Changing a minibinder against a radical SAM domain protein

The target is a radical SAM domain protein from Desulfamplus magnetovallimortis.

Target sequence: MAQKAGVSVISFGVESKNRSILNYYNKSIDFKLLDEILEEADRVGVFTIGNFIVGAPDDDEETIQESLNYAIHSRFDDVNVKLLDYMIGSELYERLPENIKKGHIHLFSCSENGLTKHSKAELMAFQDKFLTEFQNSRKLKLLMKINKNGPPYYTEKIG

Starting binder sequence: MKRYVLFIDFDGDHLHLHLVPDDDDDDDDDDDDDDSADVEMPADQLVEDWDEIFEKAIEIAKK

Backbone model:
């Protein structure tokens, strides 16, 4: 019984695969242990979601691609990708200069707000690319599985 | 059967687990998450004690 305890989904706060970007979020992740956790979730049939963020000040196409490559080769079933949004009350928001905050209850991390070198449109394009390539990788895995195992009426492992 | 979503955040060699009900047909006022739980544990412990940890977290969430 894969989900004996009643947990159907596990959602992980990964944010980035890049260590410098993770340090910006004040996070430290042991990716070896994360991979082991994901392997066990896959073995017992629990659905897993990886949450990533684009738009940290030092984020660029290379650091975002690093996270995408990790996600694609991981055992994650799905991903969410968000633009960095500095929310009032959060630690990251409180670290912003007062001349930036100006009473805003939230601020996207984009060049329009003076927070990173990328425009909001560029960050949304990175987000779209991430989601599209990840989803394509999961479609390809399904197609390869069908080709190896034959049509469903041939294999007993259809379910 | 009641289903749950588990949120995991990393904090060095520890995990912060936040368990919430996966209610997609919930008419309840959600001001209070009566069935939620917060647990902190060493990251390597989850791999070894998977089923026991989830059962315990769900018991805490049910209160």
């Amino acid at each position: 019984m894969a989900q004996k305890a009643g947990v159907s989904v596990i959602s992980f706060g990964v944010e980035s695969k890049n260590r410098s970007i993770l340090n910006y979020y004040n996070k430290s992740i042991d990716f070896k242990l994360l991979d082991e956790i994901l392997e066990e979730a896959d073995r017992v049939g629990v659905f897993t979601i990886g949450n990533f963020i684009v738009g940290a000040p030092d984020d660029d196409e290379e650091t975002i691609q690093e996270s995408l490559n990790y996600a694609i080769h991981s055992r994650f079933d799905d991903v969410n990708v968000k633009l960095l949004d500095y929310m009032i009350g959060s630690e990251l928001y409180e670290r912003l200069p007062e001349n930036i905050k100006k009473g805003h209850i939230h601020l996207f991390s984009c060049s329009e707000n003076g927070l990173t070198k990328h425009s909001k449109a560029e960050l949304m394009a990175f987000q779209d690319k991430f989601l599209t390539e990840f989803q394509n990788s999961r479609k390809l895995k399904l197609l390869m599985k069908i080709n190896k195992n034959g049509p469903p009426y041939y294999t007993e492992k259809i379910g | 059967m009641k289903r749950y979503v588990l949120f995991i955040d990393f904090d060095g060699d520890h995990l912060h687990l936040h368990l919430v009900p996966d209610d997609d047909d919930d008419d309840d006022d959600d001001d209070d998450d009566d069935d939620s739980a917060d647990v902190e544990m060493p990251a390597d412990q989850l791999v070894e004690d998977w089923d026991e940890i989830f059962e315990k977290a769900i018991e805490i969430a049910k209160k």

All structures and binding outcomes here are computed predictions, and none comes from an experiment.

The first candidate makes the changes L46Q/F54H in the binder's helix, where L46 rests against target I37 and F54 against target V7 and I10. It is predicted to bind more weakly than the starting design, which remains the reference, the best design so far. No reliable bound structure emerges, plausibly because two polar side chains now face a hydrophobic surface.

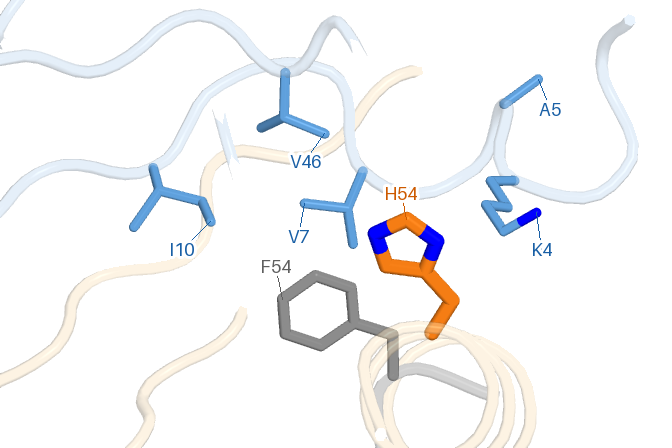
F54H near target A5, V7 and I10, with the old side chain gray, the new one orange and target residues blue. Dashes in these pictures mark polar contacts in a single prediction; the text follows the consensus of the predictions, so the two can differ.

Y4F/F7A alters the binder's first strand. Y4 hydrogen-bonds with target G6 and S8, largely backbone to backbone, and F7 lies against target S11. The candidate underperforms in silico, and its placement is uncertain. Removing the ring at 7 may cost useful packing, though the lost tyrosine hydroxyl could also matter.

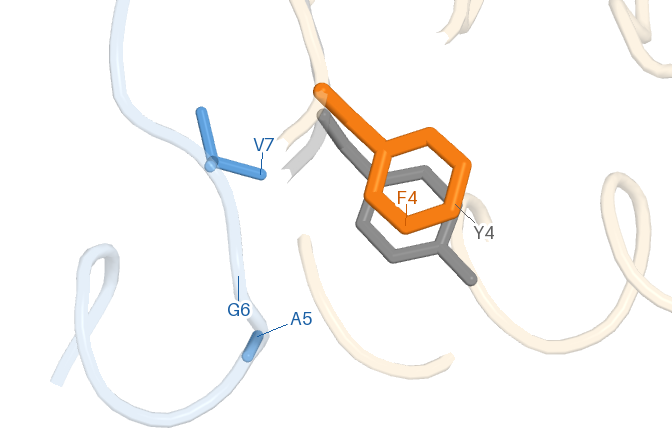
Y4F beside target A5, G6 and V7.

In M1Q/L6W, the binder's terminal M1 only grazes target Q3, K4 and G6, while L6 pairs its backbone with target V9 and S11 and touches I10. This candidate scores below the reference and has no dependable pose. Tryptophan may be too large to fit where the two strands meet.

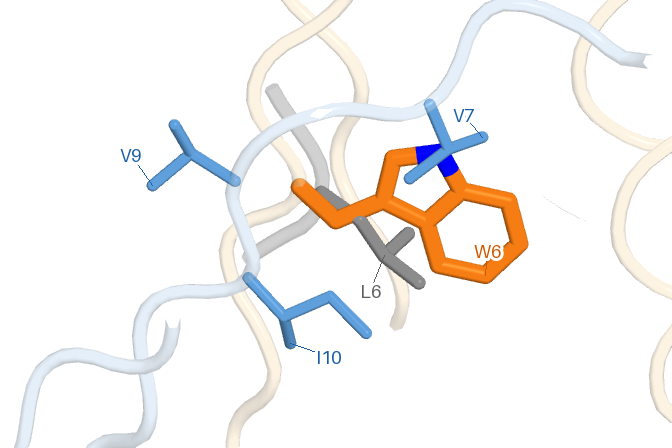
L6W with target V7, V9 and I10.

L6K/L19M changes the same strand-pairing leucine, along with L19, a second-strand residue that brushes target V7. Predicted binding is weaker, with no clear docking arrangement. A likely cause is the long, charged lysine beside nonpolar target I10.

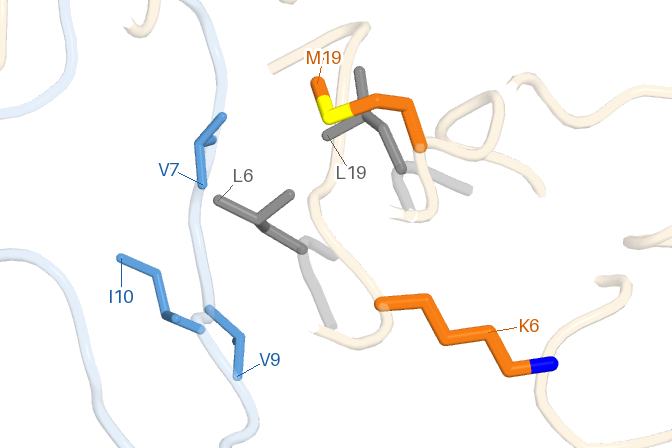
L6K/L19M laid onto the earlier design's pose, near target V7, V9 and I10.

Next comes I8Y/E55Q. Binder I8 forms backbone hydrogen bonds with target S11 and G13 and nestles against I10 and F12, while helical E55 just reaches target A5. The pair underperforms in silico and leaves the complex unresolved. A tyrosine ring could crowd the strands apart, and their hydrogen bonds need close spacing.

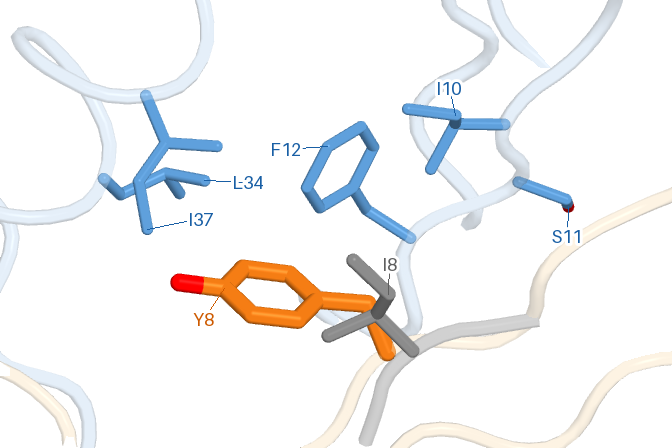
I8Y among target I10, F12, L34 and I37.

R3N/L46Y replaces a loop arginine that leans on target S8 and the leucine that meets target I37. The candidate is predicted to bind more weakly, and the model cannot place it with confidence. Asparagine may lack arginine's reach, or tyrosine may fit poorly in leucine's space.

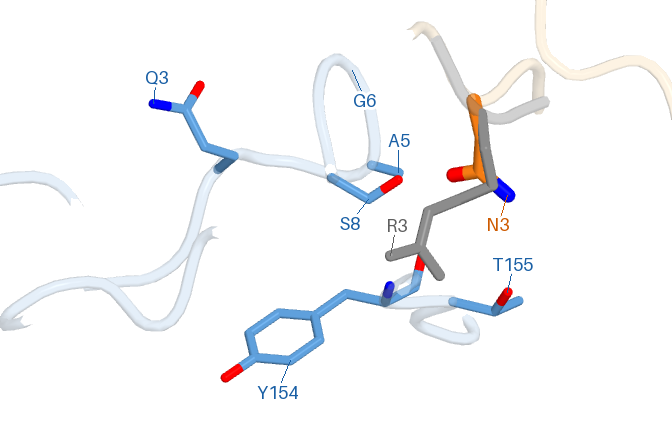
R3N near target G6, S8, Y154 and T155.

D44A/F54M changes two helix residues: D44, which skims target L33, and F54, which contacts target V7 and I10. It scores above the starting design and becomes the reference. A44 still skims L33, M54 keeps only V7, and binder W50 loses target I37. These contacts do not explain the gain, but alanine favors helices and removes a charge near a hydrophobic residue, either of which might help.

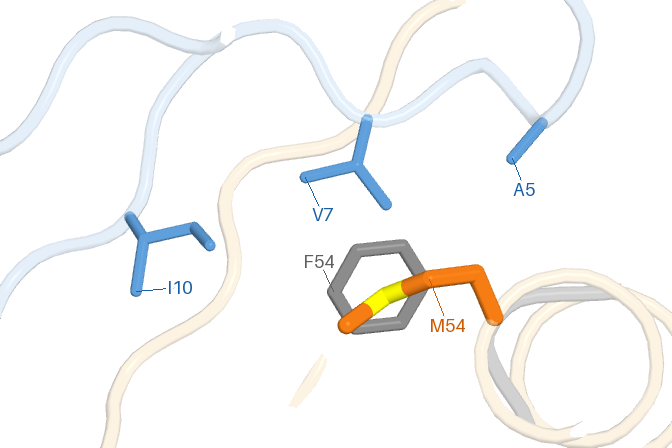
F54M facing target A5, V7 and I10.

K2Q/I8V/M54F changes binder K2, at the fringe of target G6, shortens I8 beside target I10 and F12, and replaces M54 beside target V7. The candidate scores below the reference and is dropped. V8 keeps its backbone bonds and F12 but loses I10, and binder R3 loses target S8. F54 regains target I10, and binder W50 regains target I37. With such mixed effects, no single change can be blamed.

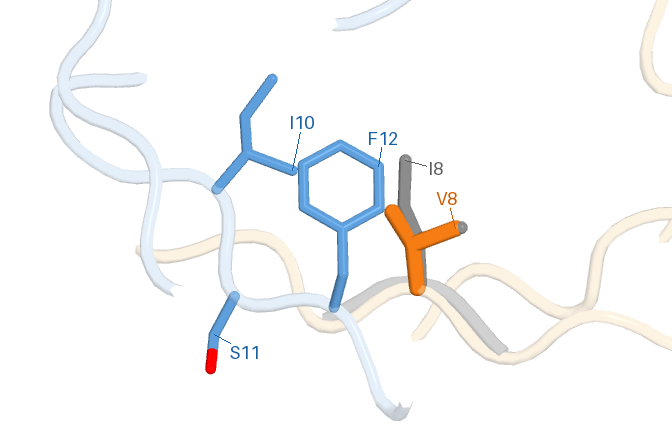
I8V next to target I10, S11 and F12.

I8H/D11N replaces that same isoleucine, together with D11, a strand residue in light contact with target S28. The prediction is for much weaker binding, without a trustworthy pose. Like tyrosine, histidine probably suits this hydrophobic spot poorly because it brings a rigid ring with polar atoms.

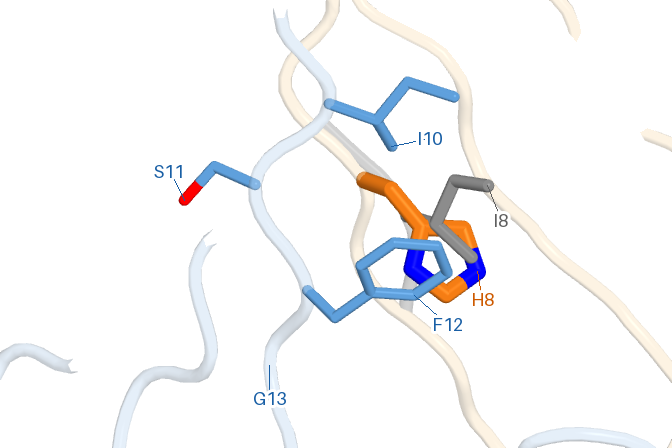
I8H alongside target I10, S11, F12 and G13.

D27E/W50M involves a binder loop residue with no lasting target contact and a helix tryptophan covering target I10, E40, A41 and V44. It outperforms the reference in silico and takes its place. E27 remains free of steady contacts. M50 keeps E40 and A41, gives up I10 and V44, and reaches I37, while binder E55 settles against target A5. Flexible methionine may let the binder's helix seat better, although its effect is not isolated.

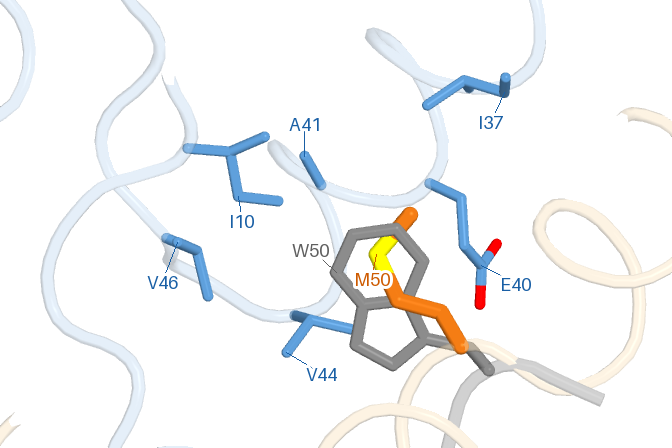
W50M among target I10, I37, E40, A41 and V44.

F7Y/L46A adds a hydroxyl to the binder ring at target S11 and trims the leucine at target I37. The candidate scores far below the reference. Both contacts survive, and binder V47 gains target L33. However, binder G12 loses its backbone bond to target S28, and M50 and M54 lose target A41 and A5, respectively. The smaller residue at 46 may let the helix shift, with effects beyond the changed site.

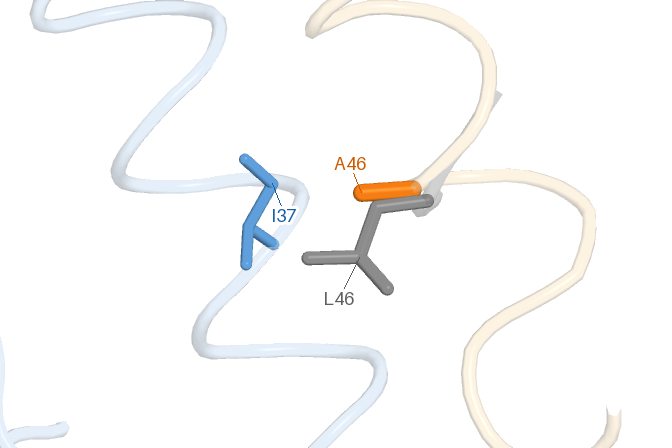
L46A opposite target I37.

D26T/M54F changes another binder loop residue lacking steady contacts, plus M54, now against target A5 and V7. This candidate is predicted to bind more tightly and is adopted as the reference. T26 makes no stable contact, and F54 touches V7 and I10. Phenylalanine may cover that patch well, but exchanges in both directions have now accompanied gains, so the better choice seems to depend on the other changes.

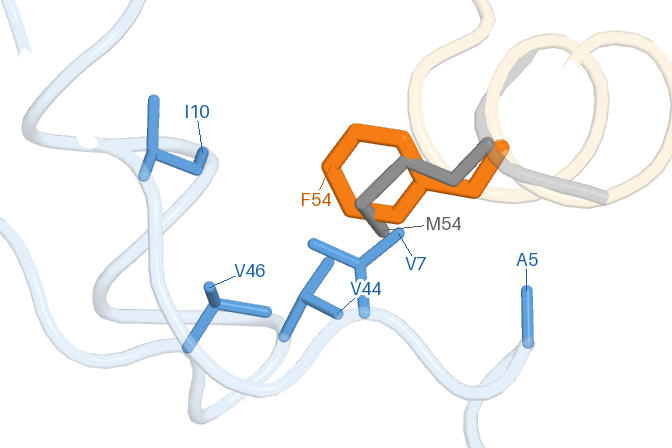
M54F near target A5, V7, I10, V44 and V46.

In F7G/V47M, the outgoing binder residues are F7, against target S11, and helical V47, against target E36 and I37. The candidate underperforms by a wide margin in silico, and no convincing complex forms. Glycine removes the side chain and tends to loosen a strand, while the longer methionine might crowd the target's helix.

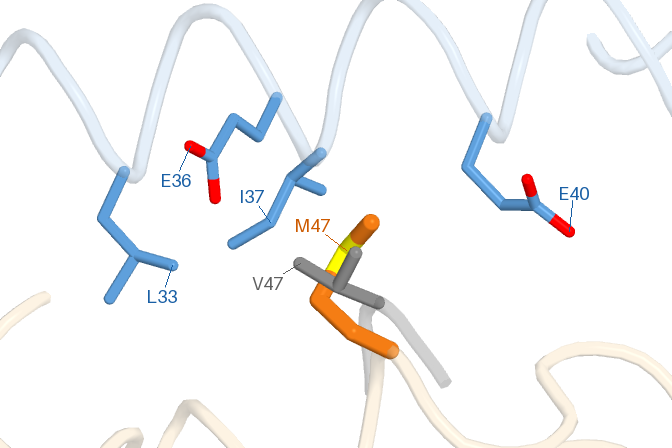
V47M facing target L33, E36, I37 and E40.

L19M/D51N changes two peripheral binder residues, which lightly touch target V7 and V44, respectively. It is predicted to bind much more weakly. Both light contacts persist, and N51 also brushes target A5, so the contacts leave the drop unexplained.

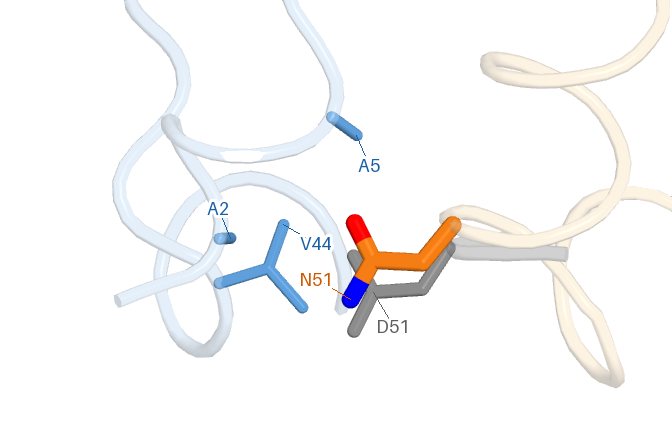
D51N near target A2, A5 and V44.

F10L/A44I replaces the strand phenylalanine lying against target I29 and L34 and the alanine at the edge of target L33. The result falls far below the reference in silico. L10 retains both partners and I44 additionally grazes target E36, but binder A43 loses target L33. Leucine may fill the site less fully, or the branched isoleucine may disturb the binder's helix.

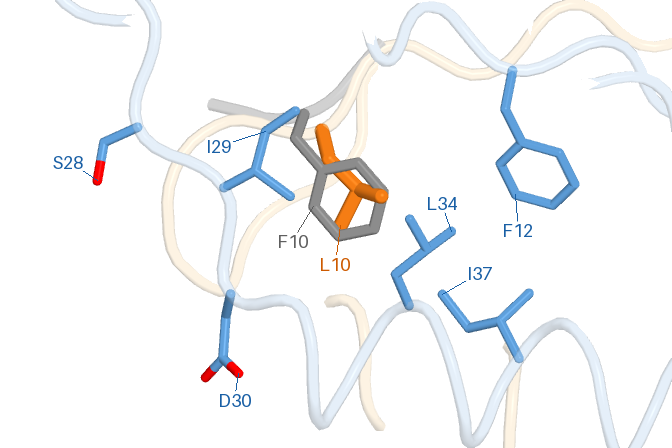
F10L among target F12, I29, L34 and I37.

D51S/I58L alters the binder's helix where D51 skims target V44 and I58 meets target G6. The candidate scores well below the reference. Both new residues keep the same partners, and the contacts offer no explanation.

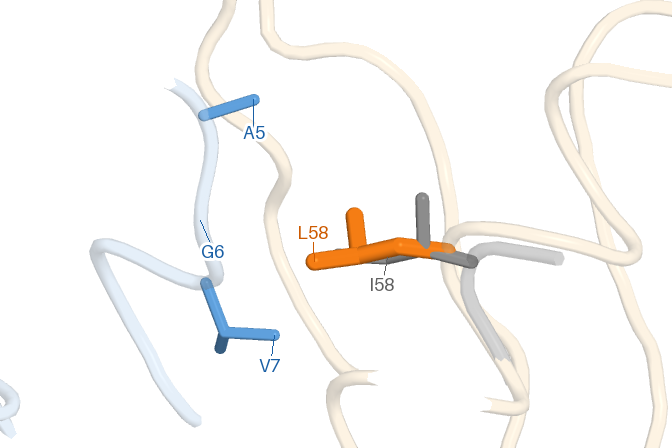
I58L beside target A5, G6 and V7.

L6A/I8V/D51Q shortens two strand-pairing binder residues, L6 at target I10 and I8 at target I10 and F12, and replaces D51 near target V44. It is predicted to bind more tightly and becomes the reference. A6 and V8 keep their backbone bonds and side-chain partners, and Q51 brushes target A5 as well as V44. Binder F10 gains target F12 and M50 gains target I10, while L15 loses target I37. Smaller strand residues may let their neighbors close in. Still, I8V also appeared in a candidate that scored lower, so the credit belongs to the combination.

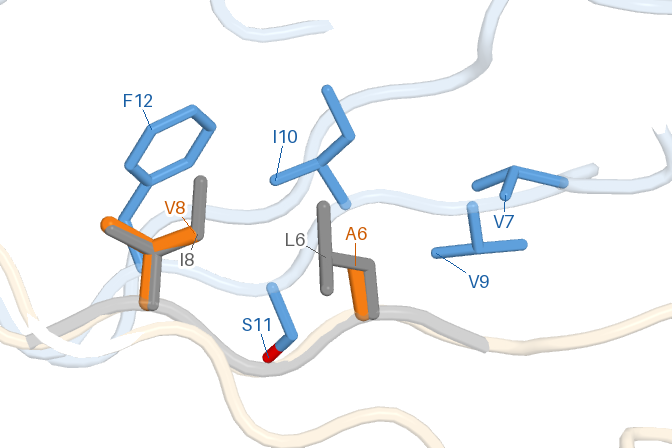
I8V/L6A along target V7, V9, I10, S11 and F12.

R3L/M50Y changes the binder arginine at target S8 and the methionine against target I10, E40 and A41. Predicted binding is far weaker, and the binder's position becomes uncertain. Leucine may be a poor partner for polar S8. Tyrosine may also fit badly, though size alone is an unlikely reason, since tryptophan at 50 allowed a bound pose.

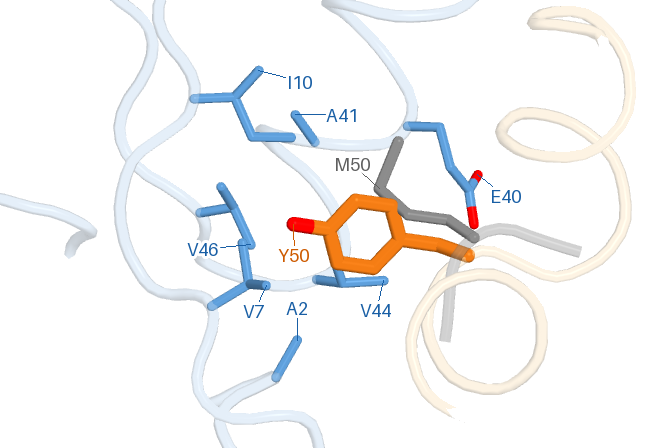
M50Y among target I10, E40, A41 and V44.

D13S/D22F replaces two binder loop aspartates: D13 grazes target L33, and D22 hydrogen-bonds to target S8. The candidate scores about level with the reference, which is retained. S13 lightly touches target D30 and L33, F22 has no persistent contact, and binder Y4 loses a hydrogen bond to target S8. Those bonds to S8 appear dispensable, unless D13S offsets their loss.

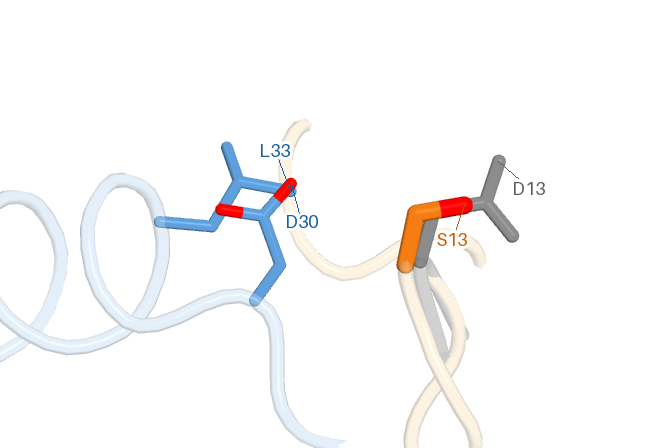
D13S near target D30 and L33.

The best design overall is the one produced by L6A/I8V/D51Q. It carries L6A/I8V/D26T/D27E/D44A/W50M/D51Q relative to the start, with position 54 back to phenylalanine. It scores far above the starting design, and its interface is predicted with confidence.

Final binder sequence: MKRYVAFVDFDGDHLHLHLVPDDDDTEDDDDDDDDSADVEMPAAQLVEDMQEIFEKAIEIAKK

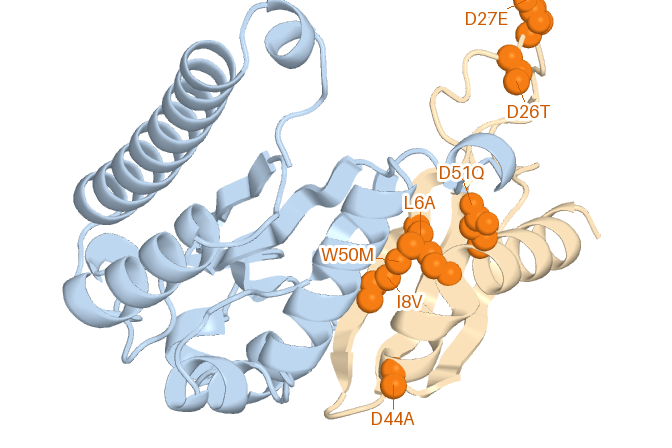
The final complex, with the target pale blue, the binder pale orange and side chains that differ from the start as orange spheres.

For this target, the predictions favor a binder strand whose backbone at positions 4, 6 and 8 pairs with target G6, S8, V9, S11 and G13. Compact nonpolar side chains suit 6 and 8, with alanine and valine in the best design. The favored strand keeps F7 against target S11 and F10 against target F12, I29, L34 and I37. Around it, binder R3 meets target S8, D9 forms a salt bridge with target K27 despite the like charge of nearby target E15, and G12 bonds to the backbone of target S28.

On the binder's helix, the predictions favor a hydrophobic face: A43 at target L33, L46 and V47 at target I37, flexible M50 across target I10, E40 and A41, phenylalanine or methionine at 54 by target V7, and I58 at target G6. A44 and Q51 fit at the margins.

The predictions disfavor rings at binder positions 6 and 8, lysine at 6, glutamine at 46, histidine at 54, tyrosine at 50, and asparagine or serine at 51. Every tested replacement of R3, F7, F10 or L46 also belongs to a lower-scoring candidate. Because each candidate combines changes, these preferences are inferences about individual positions and may shift with the surrounding sequence.